The target is a DUF5615 domain-containing protein from Halobacteria.

Target sequence: MSYRVLVGENLDPQTALFLRNRGHDALHVSEVLGSGTEDDAIAKYAREQEYVILTNDRDFVALERTHELKVVLATDNDMPAHEIANTVDELAELVPESTDLGRVTWV

Starting nanobody, numbered sequentially rather than by an antibody scheme: QVQLQESGGGLVQAGGSLRLSCAASGNIDSDYKIGWYRQAPGKEREFVAAILDDELQVYADSVKGRFTISRDNAKNTVYLQMNSLKPEDTAVYYCASPKGEYWGQGTQVTVSS

In silico complex, binder last:
């Protein structure tokens, strides 16, 4: 099983590319929503399209409207895009159904 | 390559507890990652829990709040602490590395009503 992943605007767009190369349905927010799109709109899009959100934004996790979403939080500022993508890919190999993820998963 | 050995299964009454161990050996990275899976008779193997590091644990909804996965890096061992066991937890439990490349022979857990 592959994940559907929406990569937050503060993460390198190459993260989505690396995830796609691993067979995931991954998009960077900039590919589908305009620059500067508000977090509410991002959360609505992810919910409607059944994306897991990959972000480094702790404030996004705190939003009430993200309660029903699965969020993967990349907390290591020094982790390059290919390592973030590798970690998400390993998570998907261990947890084949993204619906089994907890609300927030720190990577 | 990582080699995995499960242990700790047994017969337990409903409401009881059991701790499974997954000992890893071989060419182990410092961040080795392990998943636990189970298969009841006549059913497909299903995900139970996974640990990617000390801060990254994932649980199936059916076991959240009852099972705890942990890692002892000094022993290269991952544990699955199973509390409040139910008859529906009866299964053969397997641990596996990423990509499902290595599976042990499994350890039987039987929960009597």
């Amino acid at each position: 099983m592959s994940y559907r992943v929406l990569v937050g605007e503060n993460l390198d767009p190459q993260t989505a590319l690396f995830l796609r190369n691993r067979g995931h349905d991954a998009l960077h927010v900039s590919e589908v929503l305009g620059s500067g799109t508000e977090d509410d709109a991002i959360a609505k899009y992810a919910r409607e399209q059944e994306y897991v959100i990959l972000t480094n934004d702790r404030d996004f996790v705190a939003l009430e409207r993200t309660h029903e979403l699965k969020v993967v939080l990349a907390t290591d500022n020094d982790m390059p895009a290919h390592e973030i993508a590798n970690t998400v890919d390993e998570l998907a190999e261990l947890v084949p159904e993204s619906t089994d993820l907890g609300r927030v998963t720190w990577v | 390559q990582v080699q995995l050995q499960e242990s700790g299964g047994g017969l337990v009454q409903a409401g009881g507890s059991l701790r499974l161990s997954c000992a890893a050996s071989g060419n182990i990275d410092s961040d080795y990652k392990i998943g636990w899976y189970r298969q009841a008779p006549g059913k497909e193997r299903e995900f139970v829990a996974a640990i990617l590091d000390d801060e990254l644990q994932v649980y199936a909804d059916s076991v959240k709040g009852r099972f705890t996965i942990s890692r002892d890096n000094a022993k290269n061992t991952v544990y699955l602490q199973m509390n409040s066991l139910k008859p529906e937890d009866t299964a053969v439990y397997y641990c596996a590395s990423p990509k499902g490349e290595y599976w042990g022979q499994g350890t039987q857990v039987t929960v009597s009503s």

All structures and binding outcomes here are computed predictions, not measurements.

## Candidate 1: Pro98

Binder Pro98, in CDR3 against target Leu94, changes to Phe. Following this change, the modelled complex is less stable than the starting one. No reliable pose emerges to explain why, and Pro98 stays.

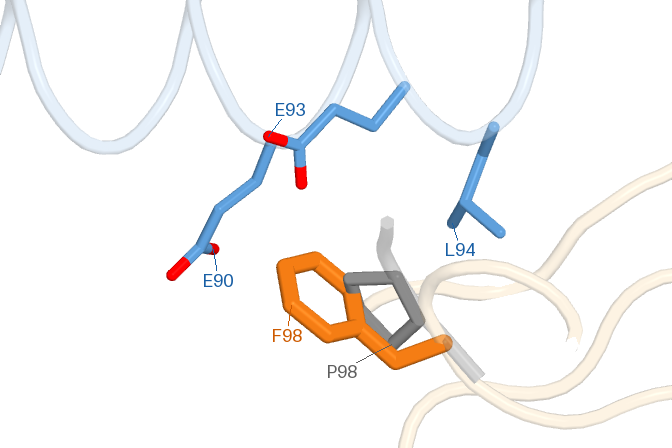
Pro98 to Phe near target Glu90, Glu93 and Leu94, with the old side chain gray, the new one orange and target residues blue. Each close-up shows one of several predicted models, with close polar atoms joined by dashes; the text counts only contacts that most of the models share.

## Candidate 2: Lys33 and Lys99

Binder Lys33 and Lys99 both change to Thr. Lys33 forms a salt bridge with target Glu90 and touches target Leu94, while Lys99 meets target Glu93. My guess from the prediction is that the pair greatly weakens binding. The variant cannot be placed reliably. Losing two positive charges beside an acidic helix may be responsible, though neither change is isolated.

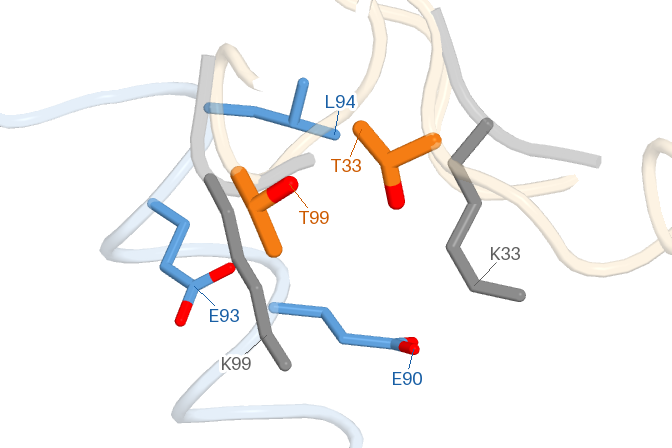
Lys33 to Thr and Lys99 to Thr, overlaid on the earlier pose, with target Glu90, Glu93 and Leu94.

## Candidate 3: Asp29 and Asp54

The binder changes are Asp29 to His and Asp54 to Asn, at sites without consistent target contact. Bottom line on the pair: improved predicted binding, and both enter the working design. Neither new residue makes a lasting contact, but binder Leu52 and Asp53 now meet target Glu90. Shedding negative charge may suit this acidic target.

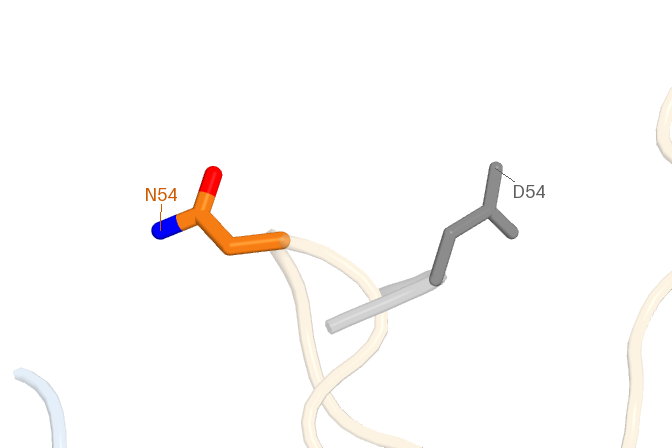
Asp54 to Asn, with the old binder overlaid on the new pose and no target residue close enough to draw.

## Candidate 4: Gly35

Binder Gly35, which grazes target Leu94, changes to Asp. Against the working design, this variant loses heavily on predicted affinity. Its pose is uncertain, but a carboxylate would plausibly be crowded and poorly solvated beside the leucine.

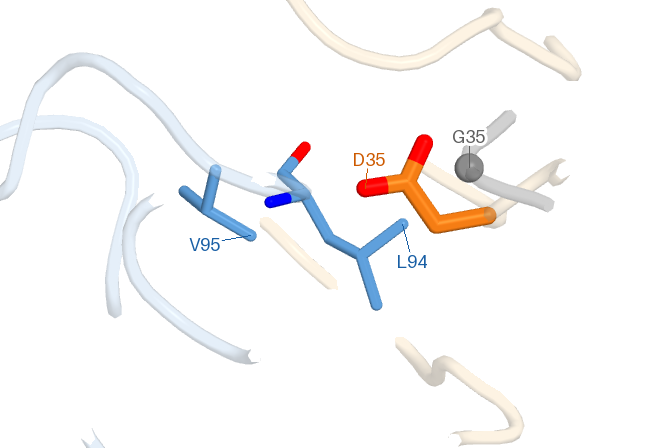
Gly35 to Asp with target Leu94 and Val95.

## Candidate 5: Leu56

Binder Leu56, in CDR2 against target Val107, changes to Thr. This seems to help modelled binding and is carried forward. Thr keeps that contact, while binder Leu52 leaves target Leu94. The contacts do not explain the gain.

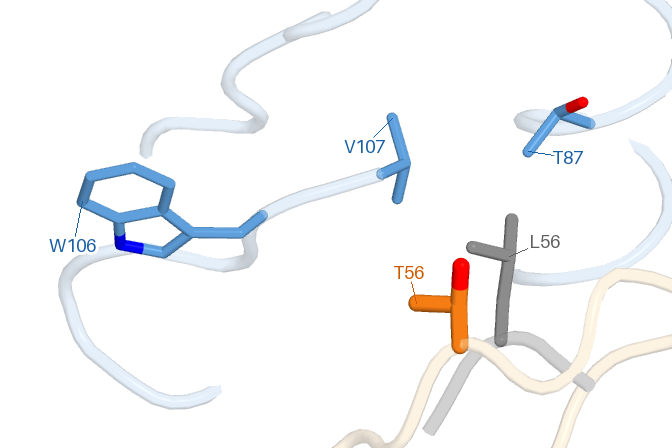
Leu56 to Thr with target Thr87, Trp106 and Val107.

## Candidate 6: Leu52

Binder Leu52, resting on target Glu90, changes to Ile. Following the change, the predicted complex is less stable. Ile adds target Thr87, but the pose shifts, separating binder Phe47, Ala50 and Thr56 from target Asp100, Leu94 and Val107, respectively. Branching nearer the backbone may fit poorly here.

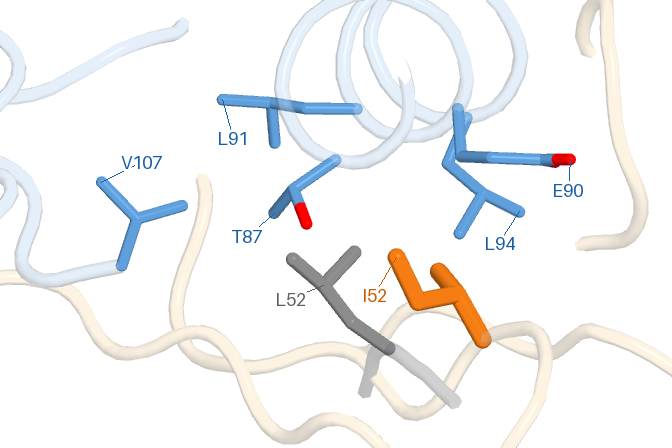
Leu52 to Ile with target Thr87, Glu90, Leu91, Leu94 and Val107.

## Candidate 7: Lys33

Binder Lys33, lying against target Glu90 and Leu94, changes to Asn. My reading of the model is that this weakens binding. Asn retains only the leucine contact, and binder Asp53 loses its backbone hydrogen bond to target Glu90. Lysine's reach and charge probably suit that glutamate better.

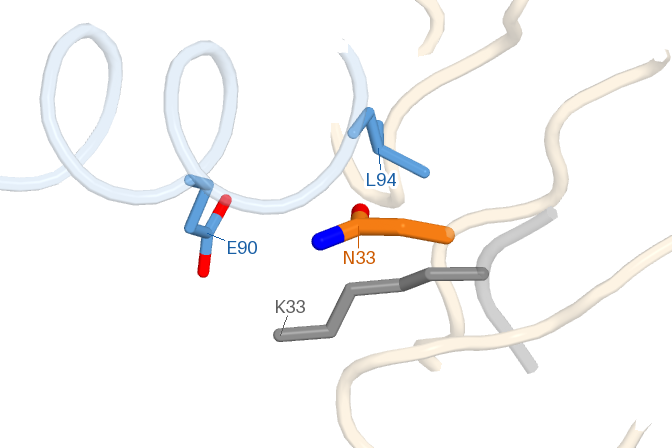
Lys33 to Asn with target Glu90 and Leu94.

## Candidate 8: Pro98

Binder Pro98, now touching target Glu93 and Leu94, changes to Lys. Bottom line: poorer predicted binding. Lys contacts only the glutamate, and the backbone hydrogen bond between binder Lys99 and target Glu93 disappears. Proline's rigidity may help position the loop for that bond.

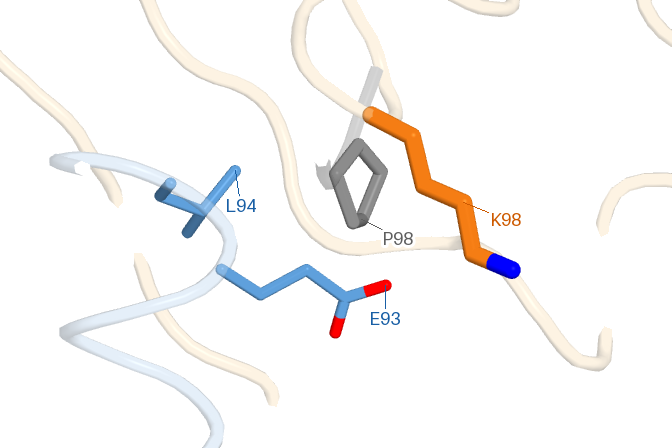
Pro98 to Lys with target Glu93 and Leu94.

## Candidate 9: Lys33

Binder Lys33, against target Glu90 and Leu94, changes to Val. Compared with the working design, the variant loses on computed affinity. Val keeps both contacts, but binder Phe47 leaves target Asp100 and binder Lys99 loses its backbone bond. Packing alone apparently cannot replace a long, positive side chain.

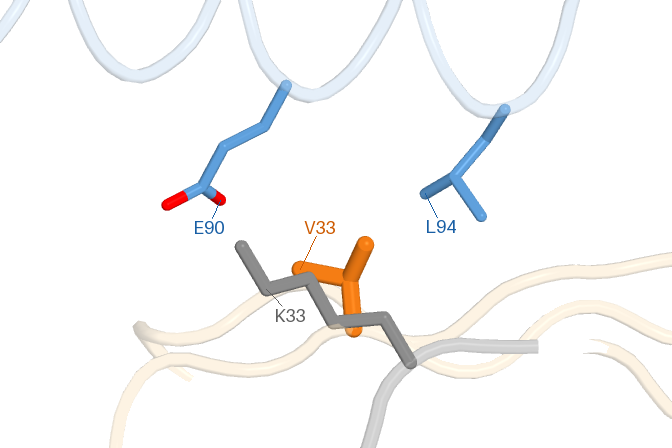
Lys33 to Val with target Glu90 and Leu94.

## Candidate 10: Thr56

Binder Thr56, touching target Val107, changes to Val. This seems not to matter for predicted binding, so Thr stays. Val holds the same contact, and binder Leu52 gains target Leu91. Compact shape probably counts for more here than the hydroxyl.

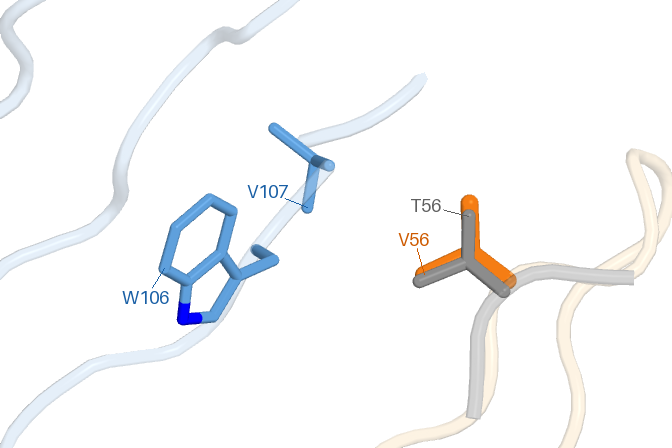
Thr56 to Val with target Trp106 and Val107.

## Candidate 11: Gly35 and Asp53

The binder changes are Gly35 to Arg and Asp53 to Glu. Gly35 skims target Leu94, while Asp53 touches target Glu90 and makes a backbone hydrogen bond to it despite their like charges. Following both changes, the modelled complex is less stable. Arg bonds to the backbone of target Glu93, but binder Tyr37 and Lys99 lose their hydrogen bonds to the helix. Arg may crowd the interface while Glu preserves the repulsion, though their effects are not separated.

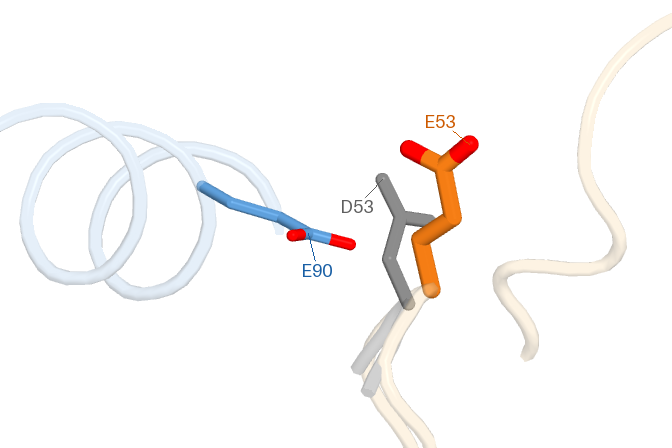
Asp53 to Glu with target Glu90.

## Candidate 12: Pro98

Binder Pro98, against target Glu93 and Leu94, changes to Phe, this time in the updated working design. My guess from the model is that binding is unchanged, and Pro stays. Phe loses the leucine contact, but binder Lys33 and Arg45 gain salt bridges to target Glu93 and Asp100, respectively, which may compensate.

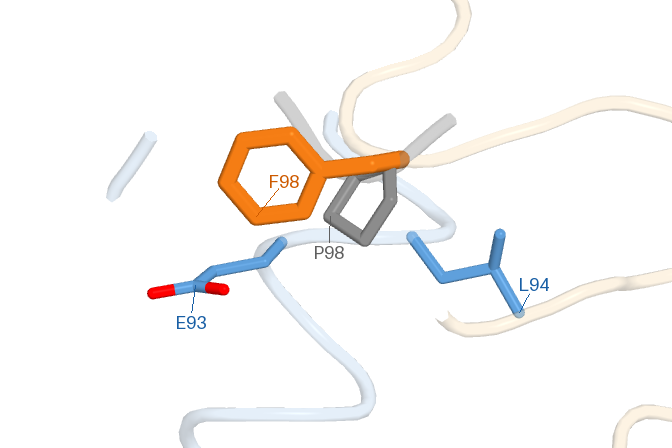
Pro98 to Phe with target Glu93 and Leu94.

## Candidate 13: Pro98

Binder Pro98, with those same contacts, changes to Val. The bottom line is poorer computed binding. Val touches only target Glu93, and binder Lys99 loses both its packing and its backbone bond there. As with Lys, the loop seems less well seated.

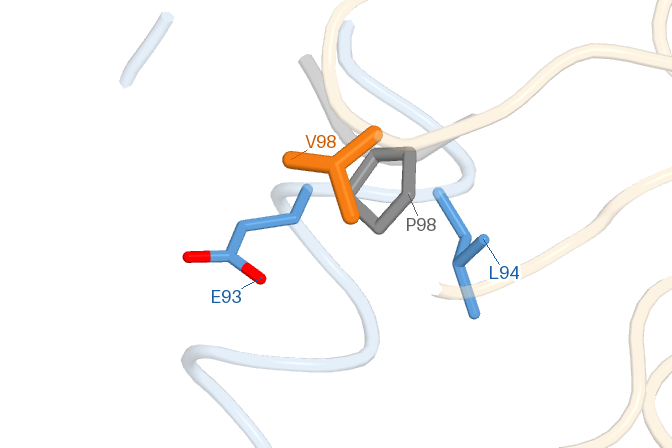
Pro98 to Val with target Glu93 and Leu94.

## Candidate 14: Gly35 and Asp53

Binder Gly35, just reaching target Leu94, changes to Leu, and Asp53, bonded to target Glu90, changes to Lys. Against the working design, the variant loses by a wide margin on predicted affinity. Both new residues contact those same partners, but the pose moves, and binder Tyr37 and Ala50 lose their hold on target Leu94. Bulk at position 35 is a plausible cause, although Lys53 may contribute.

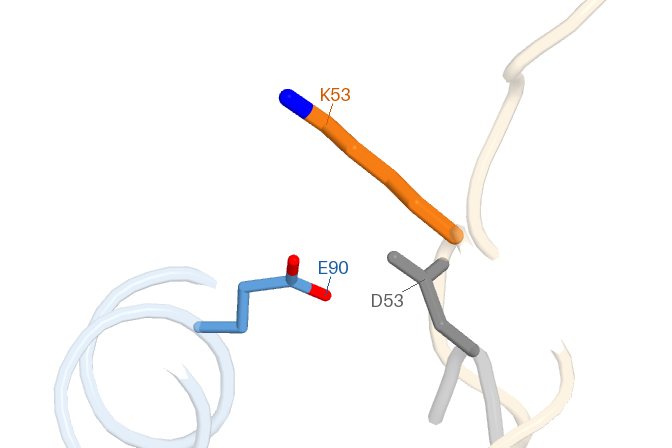
Asp53 to Lys with target Glu90.

## Candidate 15: Asp53

Binder Asp53, against target Glu90, changes to Ser. The change seems to help predicted binding and joins the working design. Ser keeps the backbone hydrogen bond and adds another hydrogen bond to the glutamate. The likely benefit is replacing a repelling carboxylate with a small, neutral donor.

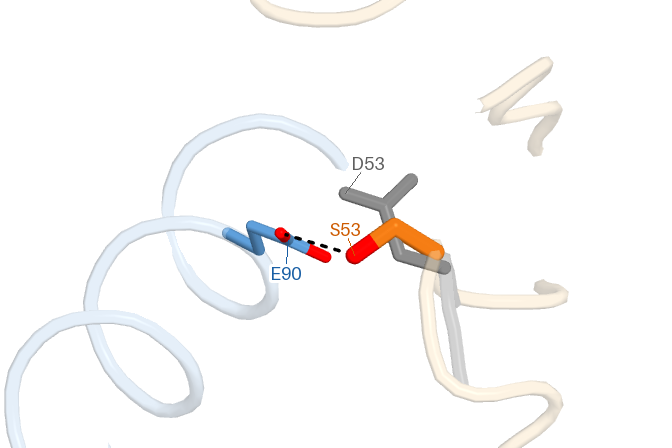
Asp53 to Ser with target Glu90.

## Candidate 16: Leu52 and Pro98

Binder Leu52, on target Glu90 and Leu91, and binder Pro98, on target Glu93 and Leu94, both change to Tyr. Following these changes, the predicted complex is far less stable. There is no dependable pose, so crowding of the helix by either ring is only a possibility.

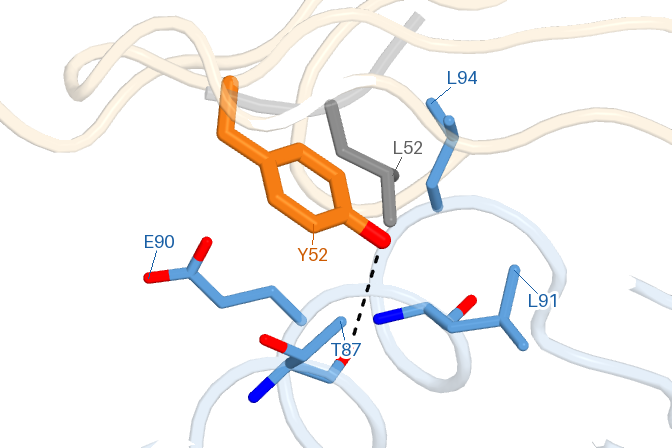
Leu52 to Tyr with target Thr87, Glu90, Leu91 and Leu94.

## Candidate 17: Pro98

With Ser53 in place, binder Pro98, still against target Glu93 and Leu94, changes to Val. I expect from the model that this weakens binding. Val only brushes those residues, and binder Lys99 trades its bond and packing with target Glu93 for contact with target Pro96. This again suggests a displaced loop.

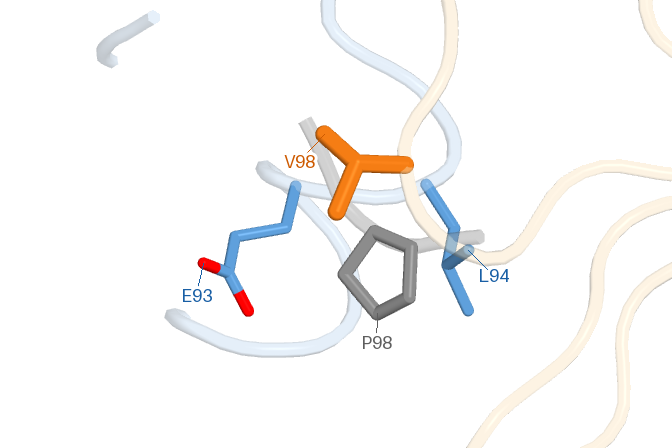
Pro98 to Val with target Glu93 and Leu94.

## Candidate 18: Ile34

Binder Ile34, in marginal contact with target Leu94, changes to Lys. Bottom line: poorer modelled binding. The contact stays marginal, and binder Lys33 gains a salt bridge to target Glu93, so the contacts do not explain the loss. This position usually faces the nanobody core, where a charge could be disruptive.

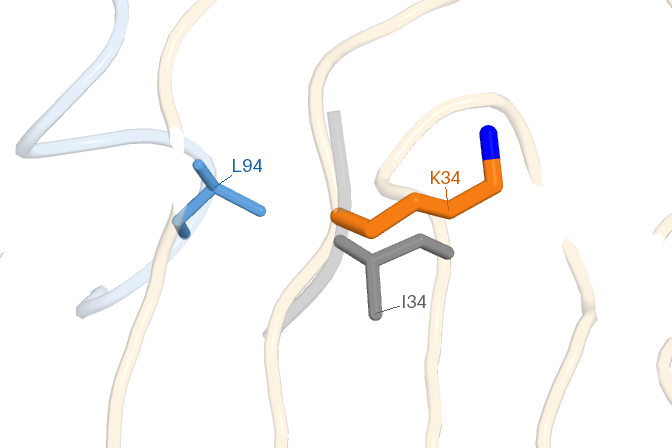
Ile34 to Lys with target Leu94.

## Candidate 19: Ile34

Binder Ile34, at the edge of target Leu94, changes to Leu. Against the working design, the variant ties on predicted affinity, and Ile stays. Leu makes the same faint contact, consistent with a site that mainly needs a hydrophobic residue.

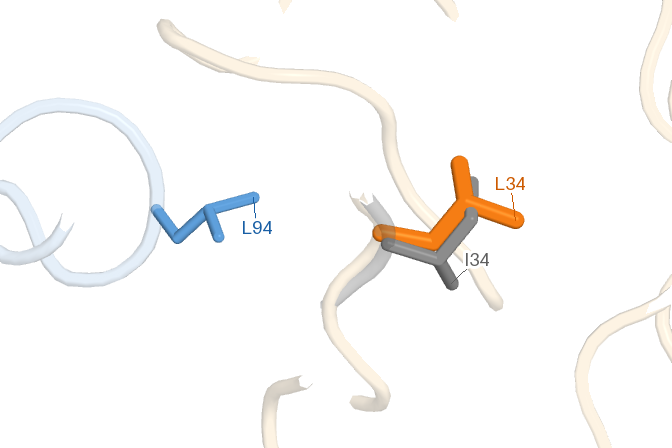
Ile34 to Leu with target Leu94.

## The resulting design

Candidate 15 is the best overall, with far better predicted binding than the start. It carries Asp29 to His, Asp53 to Ser, Asp54 to Asn and Leu56 to Thr.

Final sequence: QVQLQESGGGLVQAGGSLRLSCAASGNIHSDYKIGWYRQAPGKEREFVAAILSNETQVYADSVKGRFTISRDNAKNTVYLQMNSLKPEDTAVYYCASPKGEYWGQGTQVTVSS

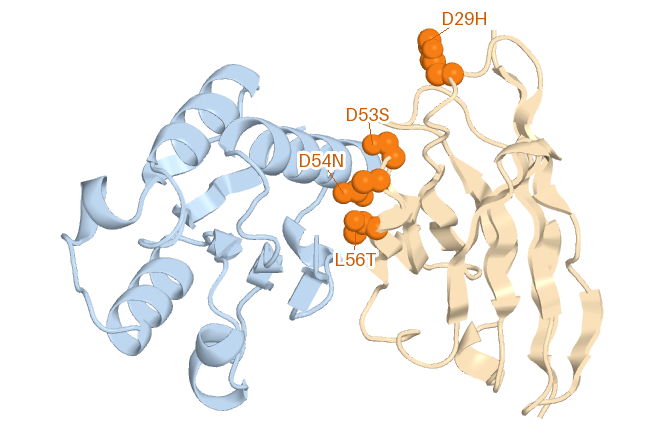
The final complex, with the target pale blue, the binder pale orange and side chains that differ from the start as orange spheres.

## What the predictions favor

The modelled interface centers on the target helix bearing Glu90, Leu91, Glu93 and Leu94. Around target Glu90, the predictions favor binder Lys33 for length and charge, Leu52 for packing and Ser53 as a small hydrogen-bond donor. Target Leu94 meets binder Ala50 and Pro98 and accepts a backbone hydrogen bond from binder Tyr37. Binder Lys99 bonds backbone to backbone with target Glu93, apparently helped by Pro98, which only Phe matches, and only in one background.

Beyond the helix, the predictions favor a compact Thr or Val at binder position 56 against target Val107. Binder Phe47 covers target Val95 and Asp100, binder Val58 meets target Leu91 and Thr105, and binder Asp61 and Lys64 bond to the backbone of target Arg103 and Val104. No changes are tested at those four positions.

On the binder, the predictions argue against acid at position 53, shorter neutral residues at 33, Lys in place of a hydrophobic residue at 34, Ile at 52, and Lys or Val at 98. They favor removing the acids at 29 and 54, tested only together, and keeping Gly35, where every replacement accompanies a loss, though only Asp is tested alone.